# Substitutions in a nanobody designed against L-fucose mutarotase

The target was L-fucose mutarotase from Actinomycetes.

Target sequence: MLLHTLLHPPLLAALAASGHGGQLLLADGNYPATTIRPPHAEVIHLNLSPGVVDIDTVLRGVLDTVPLESAVLMRSPDGAAVPAHDSYRALLGPGVEVTEAERFDFYDLVRSPSVATVVATADTRICANLLITIGVRTPST

Starting nanobody, numbered sequentially along the chain: QVQLVESGGGLVQAEGSLRLSCLVSGDVYDWVSMGWYRQAPGKQREFVARIFDGGSTEYADSVRGRFTISKDNSKKTLYLQMGSLQPEDTAVYYCRLLFRRVYWGQGTQVTVSS

Folding the sequences together gives this model.
Amino acid sequence: MLLHTLLHPPLLAALAASGHGGQLLLADGNYPATTIRPPHAEVIHLNLSPGVVDIDTVLRGVLDTVPLESAVLMRSPDGAAVPAHDSYRALLGPGVEVTEAERFDFYDLVRSPSVATVVATADTRICANLLITIGVRTPST
Amino acid sequence: QVQLVESGGGLVQAEGSLRLSCLVSGDVYDWVSMGWYRQAPGKQREFVARIFDGGSTEYADSVRGRFTISKDNSKKTLYLQMGSLQPEDTAVYYCRLLFRRVYWGQGTQVTVSS
């Protein structure tokens, strides 16, 4: 067993192959992961049963593996608060720029050629989709 | 660093014309869409027009036939040509870019007097 938080071989391979500006979608259980993505994007299924696994669990593993520079949250259609977003802001910290997109703008962003991977989770929270952008690993100056 | 700077707003008479500009700075190469949104006092921000990387355009019904969106790639500038302006078009107009995330400009005021 690896001495690392993230153990999932396909997801480790996807992160290792990614570079600066490459994007991953962490999709909630309702996201149409096989249809709203660029054709080249790999779909990695982590949806065993409701809540197993959630996006927070995946995001913690990603944050231990690669630097992030930005993230996009999906706004609810009525503008209501989305509980998942508070958790994501806390996990990402102040160094990651967070923006929001309305549902259809979010779908358009996920269709971008920059999106290399869709991680299909079993997260049951509504509008919990999270689009993340890999940043730069900086050496010591 | 990506920044959006709008210009070309101002005061104009009804039936007049204005051309809004949005200068895009920074390394932007695989953008998804660019567009114009507007917000009148006491109202929510609403879609006006957008252009996709492939050149297709979409317009709100309220501006179709009166407004034209275009982009000059060499100048890194998005345009909104506004014709047949009415008092209802009075708003702050915002430039928006979808490029890995959402970028918004600061907005430019358009005021149409009767």

All structures, and all judgments of whether binding rose, fell or held, were computed rather than measured.

## Design 1: L98R

L98R replaced a leucine in the binder's CDR3 loop that rested against target D105 and L109. It was flagged as probably far looser than the starting nanobody, which remained the parent, the best design so far. No reliable docking emerged. Despite the nearby aspartate, a long, charged side chain may have fitted poorly against hydrophobic L109.

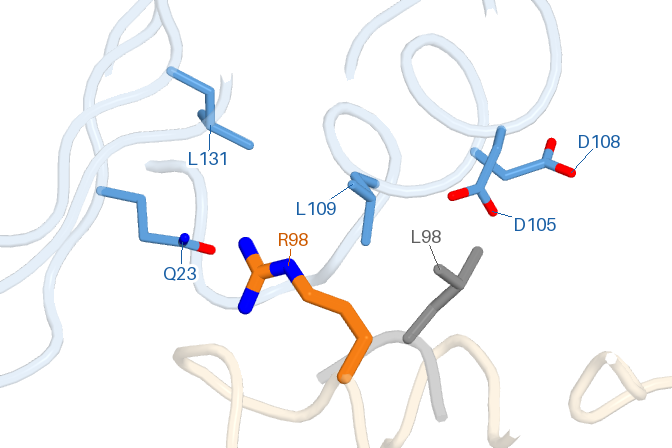
L98R is shown with target D105, D108 and L109, the old side chain in gray, the new in orange and target residues in blue. Each close-up shows one of several predicted models, with close polar atoms joined by dashes; some don't hold up in repeat predictions, and the text doesn't count them.

## Design 2: F52R

F52R changed a CDR2 phenylalanine that only grazed target D108. It made for a better predicted binder, which became the parent. R52 lay against D108 and formed a salt bridge, probably because a flexible cation suited this acidic helix. Binder Y37 gained a hydrogen bond to target D105, and binder R50 a salt bridge to target E102, while binder V32 and R101 lost contact with target L109 and T99, respectively.

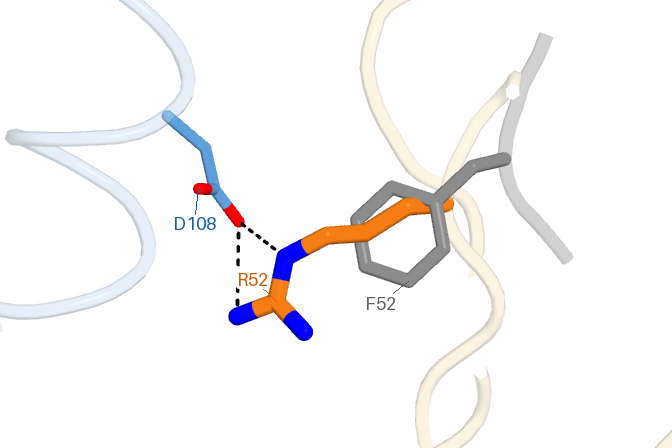
F52R is shown beside target D108.

## Design 3: V32R/R100E

In the parent, V32 of CDR1 touched target D108 and S112, while R100 of CDR3 touched target G21 and Q23, with a backbone hydrogen bond to Q23. Following V32R/R100E, the target was expected to be bound far more weakly. The binder could not be placed with confidence. Crowding at position 32 or charge reversal at 100 could have been responsible.

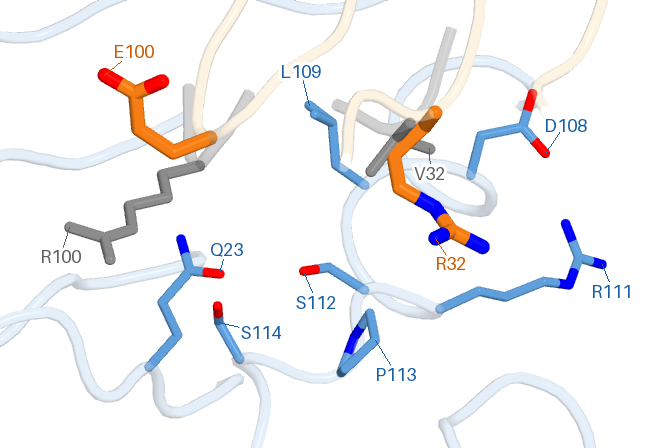
V32R/R100E is shown with target Q23, D108, S112 and S114.

## Design 4: R52G/L98G

R52G/L98G removed the side chains of binder R52, paired with target D108, and binder L98, seated against target D105 and L109. According to the structural model, binding decreased sharply. No dependable arrangement was found, plausibly because glycine could supply neither the charge nor the nonpolar surface.

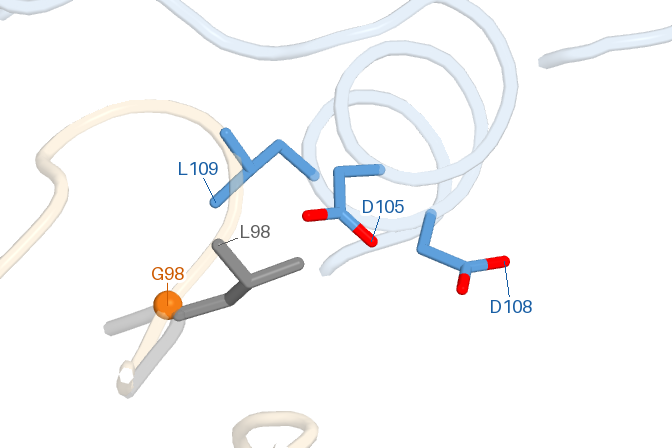
L98G, overlaid on the parent's pose, is shown with target D105, D108 and L109.

## Design 5: R52P/R100K

R52P/R100K exchanged the binder arginines that met target D108 and target G21 and Q23, respectively. The pair was flagged as probably looser than the parent. K100 still touched Q23 and hydrogen-bonded to the G21 backbone, but P52 made no lasting contact. Binder Y37 and R50 also lost their links to target D105 and E102. Undoing the gains of design 2 offered a likely explanation, although lysine's share was not isolated.

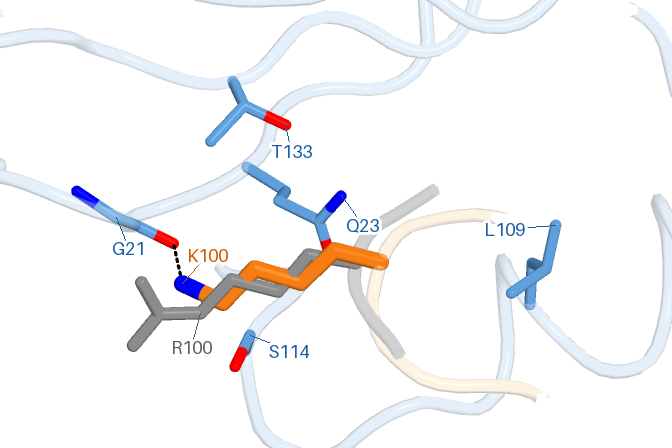
R100K is shown with target G21, Q23 and S114.

## Design 6: V32L/R100L

V32L/R100L put leucines where binder V32 touched target D108 and S112 and binder R100 touched target G21 and Q23. This made for a worse predicted binder. L32 kept S112 but traded D108 for target L109. L100 retained Q23 and the backbone hydrogen bond but no longer reached G21. Either lost contact might have mattered.

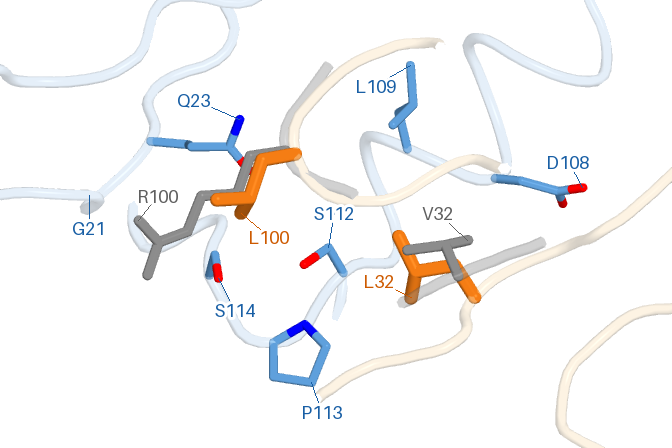
V32L/R100L is shown with target G21, Q23, D108, L109 and S112.

## Design 7: S33H/V102N

Binder S33, in CDR1, just brushed target D108. V102, in CDR3, lay against target T99 and A101, with a backbone hydrogen bond to T99. Following S33H/V102N, predicted binding fell far below the parent's. No convincing complex formed. Histidine may have been too bulky, or asparagine too polar for a spot that valine had filled.

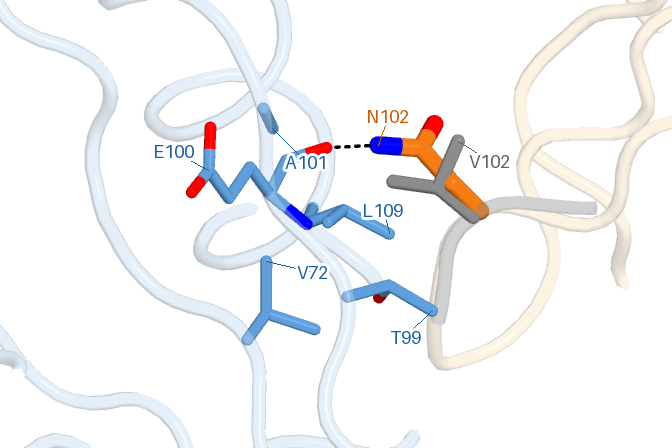
V102N is shown with target V72, T99 and A101.

## Design 8: L98I

L98I swapped the binder leucine against target D105 and L109 for its isomer. According to the structural model, this greatly decreased binding, and the binder's placement became uncertain. Since size and hydrophobicity hardly changed, shape was the likely cause: isoleucine branches closer to the backbone and fills space differently.

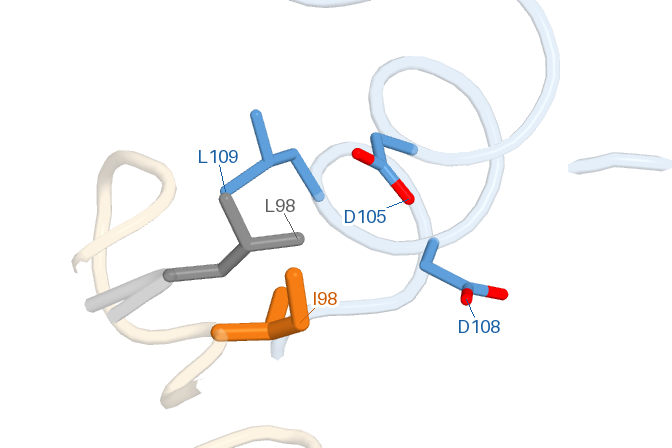
L98I is shown with target D105, D108 and L109.

## Design 9: R52E/L98G

R52E/L98G reversed the binder charge paired with target D108 and removed the leucine contacting target D105 and L109. It was flagged as probably much looser than the parent. No settled binding mode appeared. Glutamate could have repelled D108, though losing the leucine might have been enough by itself.

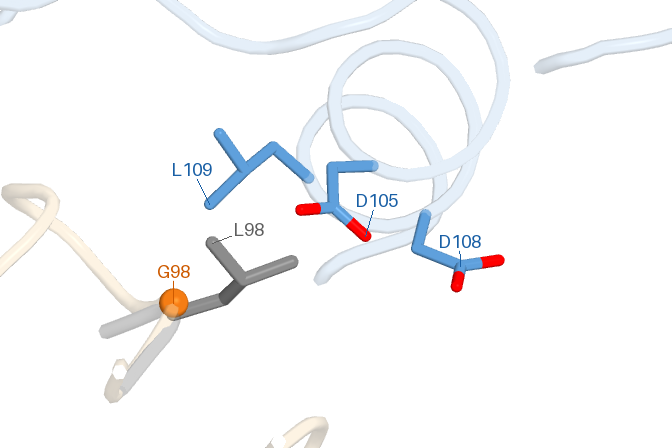
L98G is superimposed on the parent's pose near target D105, D108 and L109.

## Design 10: V32G/R52Y

V32G/R52Y altered two binder neighbors of target D108: V32, which also touched target S112, and R52, which supplied the salt bridge. The result was a far worse predicted binder. G32 made no stable contact, Y52 leaned on D108 without a charge to offer, and binder R50 lost its bridge to target E102. Reduced packing and weaker electrostatic attraction may both have contributed.

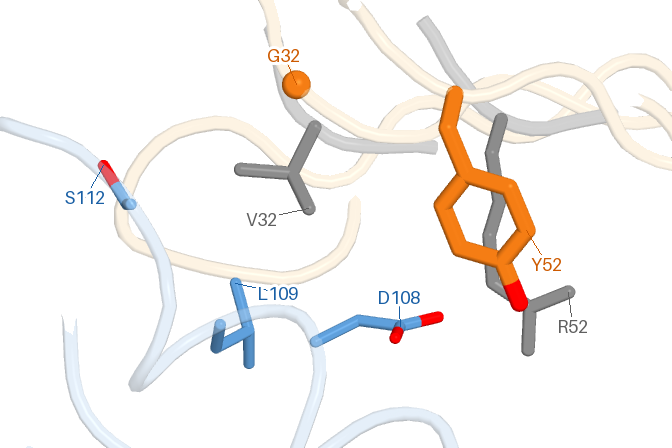
V32G/R52Y is shown with target D108, L109 and S112.

## Design 11: R100F/R101L

Binder R100 lay against target G21 and Q23, and binder R101 formed a salt bridge with target E97. Following R100F/R101L, the target was predicted to be bound far better, and this design became the parent.

F100 covered target G21, Q23 and S114, while L101 gave up the salt bridge but contacted target S70, E97 and T99. Binder V32 regained target L109. This patch, made mostly of strands, seemed to reward broader packing over charge, since even polar residues offer carbon atoms to rest against. Neither substitution was tested alone.

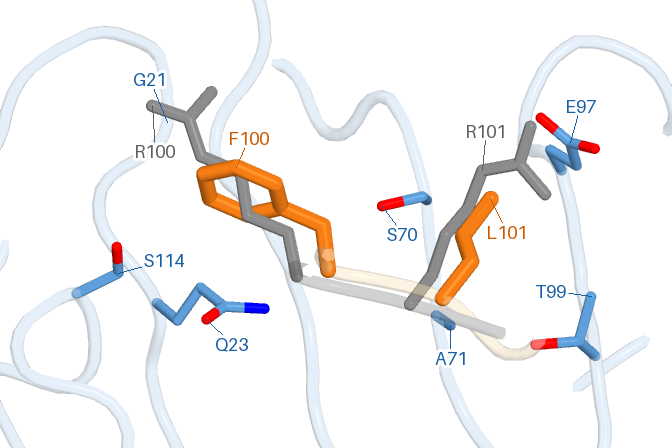
R100F/R101L is shown with target G21, Q23, S70, E97, T99 and S114.

## Design 12: V102I

V102I added a carbon to the binder valine that touched target A101 and made a backbone hydrogen bond to target T99. According to the structural model, binding decreased. I102 contacted both residues, but the hydrogen bond disappeared, as did the contact between binder V32 and target L109. The extra bulk may have nudged the backbone out of place.

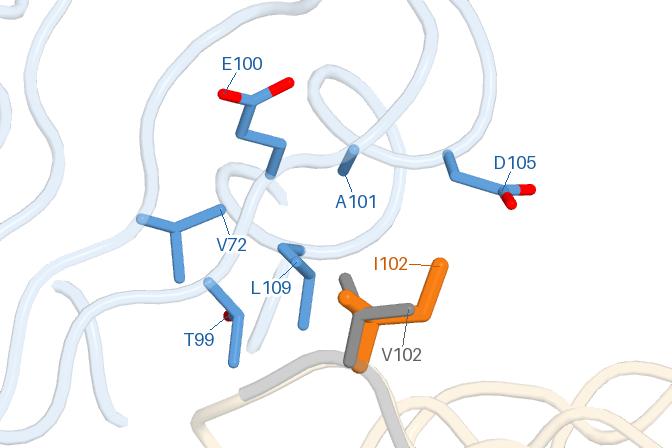
V102I is shown with target T99, A101 and L109.

## Design 13: L98G/V102Y

L98G/V102Y removed the binder side chain against target D105 and L109 and enlarged the one beside target T99 and A101. It was flagged as probably far looser than the parent, with no trustworthy docking. This matched the other designs lacking L98, so tyrosine's own effect remained unknown.

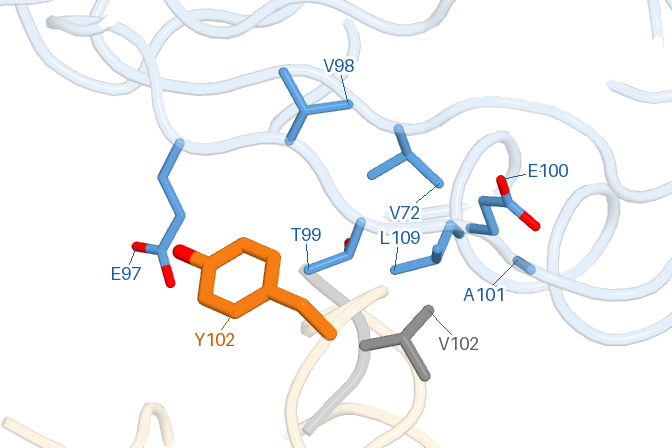
V102Y, overlaid on the parent's pose, is shown with target V72, T99 and A101.

## Design 14: R52E/L101F

Binder R52 paired with target D108, and binder L101 touched target S70, E97 and T99. R52E/L101F made for a much worse predicted binder. Its orientation was unresolved even with L98 intact. Repulsion between E52 and target D108 was a plausible cause, though the larger ring at 101 could also have interfered.

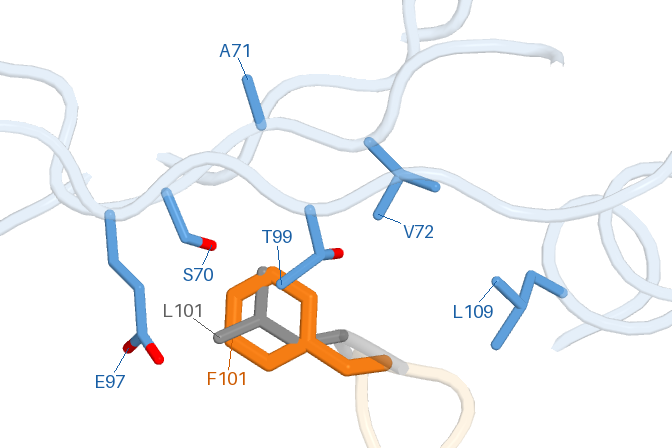
L101F is shown with target S70, E97 and T99.

## Design 15: R50H/F99V

Binder R50, in CDR2, formed salt bridges with target E102 and D105, whereas F99, in CDR3, scarcely reached target L109. Following R50H/F99V, binding was expected to be far weaker than the parent's. The complex was poorly defined. Histidine, shorter and mostly neutral, probably could not replace those bridges, and F99 may have supported the loop's shape.

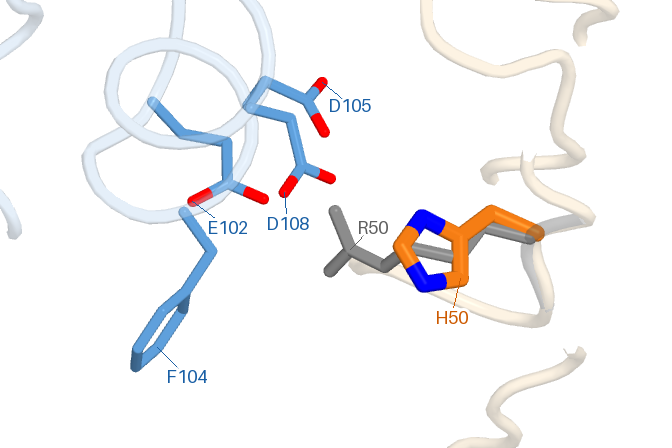
R50H is superimposed on the parent's pose near target E102, F104 and D105.

## Design 16: R96N/L98I

R96N/L98I changed two CDR3 residues: R96, salt-bridged to target D105, and L98, touching target D105 and L109. According to the structural model, binding dropped steeply. N96 hydrogen-bonded to D105, and I98 kept leucine's partners. Binder Y37 exchanged a hydrogen bond to target E102 for simple packing, while binder V32 and L101 lost target L109 and T99, respectively. Given design 8, isoleucine could have accounted for the drop.

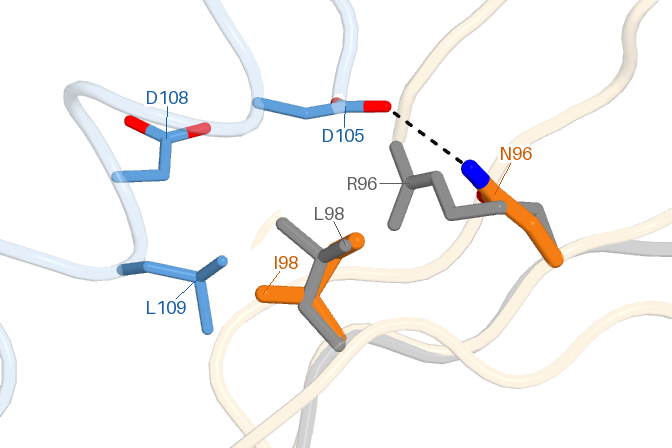
R96N/L98I is shown with target D105, D108 and L109.

## Design 17: R96S/V102I

R96S/V102I replaced the binder arginine paired with target D105 and the valine that met target T99 and A101. It was flagged as probably tighter than the parent, and both substitutions were kept. S96 had no persistent target contact, and I102 rested on T99. Binder Y37 gained packing against target E102, while binder V32 and L101 lost target L109 and T99, respectively.

Because V102I alone had lowered predicted binding in the same parent, R96S appeared to supply the benefit, at least alongside isoleucine. The contacts did not explain why.

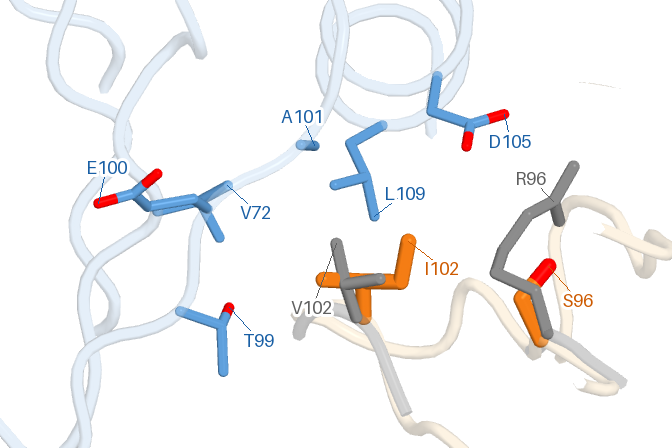
R96S/V102I is shown with target T99, A101 and D105.

## The final design and what the target favored

Design 17 was the best overall, carrying F52R/R96S/R100F/R101L/V102I, and was predicted to bind far better than the start.

Final sequence: QVQLVESGGGLVQAEGSLRLSCLVSGDVYDWVSMGWYRQAPGKQREFVARIRDGGSTEYADSVRGRFTISKDNSKKTLYLQMGSLQPEDTAVYYCSLLFFLIYWGQGTQVTVSS

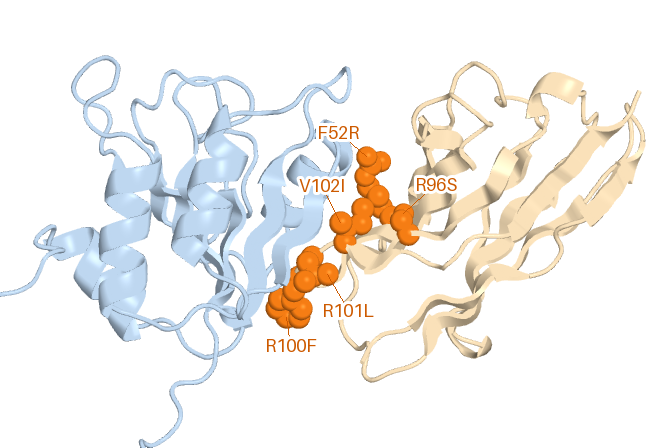
The whole final complex is shown with the target in pale blue, the binder in pale orange and side chains differing from the start as orange spheres.

Opposite the target's acidic E102, D105 and D108, the predictions favored long, positive side chains at binder positions 50 and 52. The framework also took part in this confidently modelled interface: binder Y37 hydrogen-bonded to target E102 and D105, and binder Q44 to target R75 and the D78 backbone. Not every salt bridge was needed, since serine at 96 was preferred when paired with I102.

Elsewhere, the predictions favored well-fitted nonpolar side chains on the binder: valine at 32, specifically leucine at 98 against target D105 and L109, and F100 together with L101 near target Q23 and E97. Position 102 suited valine, or isoleucine alongside S96. The clearest change to avoid was replacing L98. On the weaker evidence of paired substitutions, the predictions also disfavored losing R50 or R52, resizing V32, and placing an acidic residue at 52 or 100.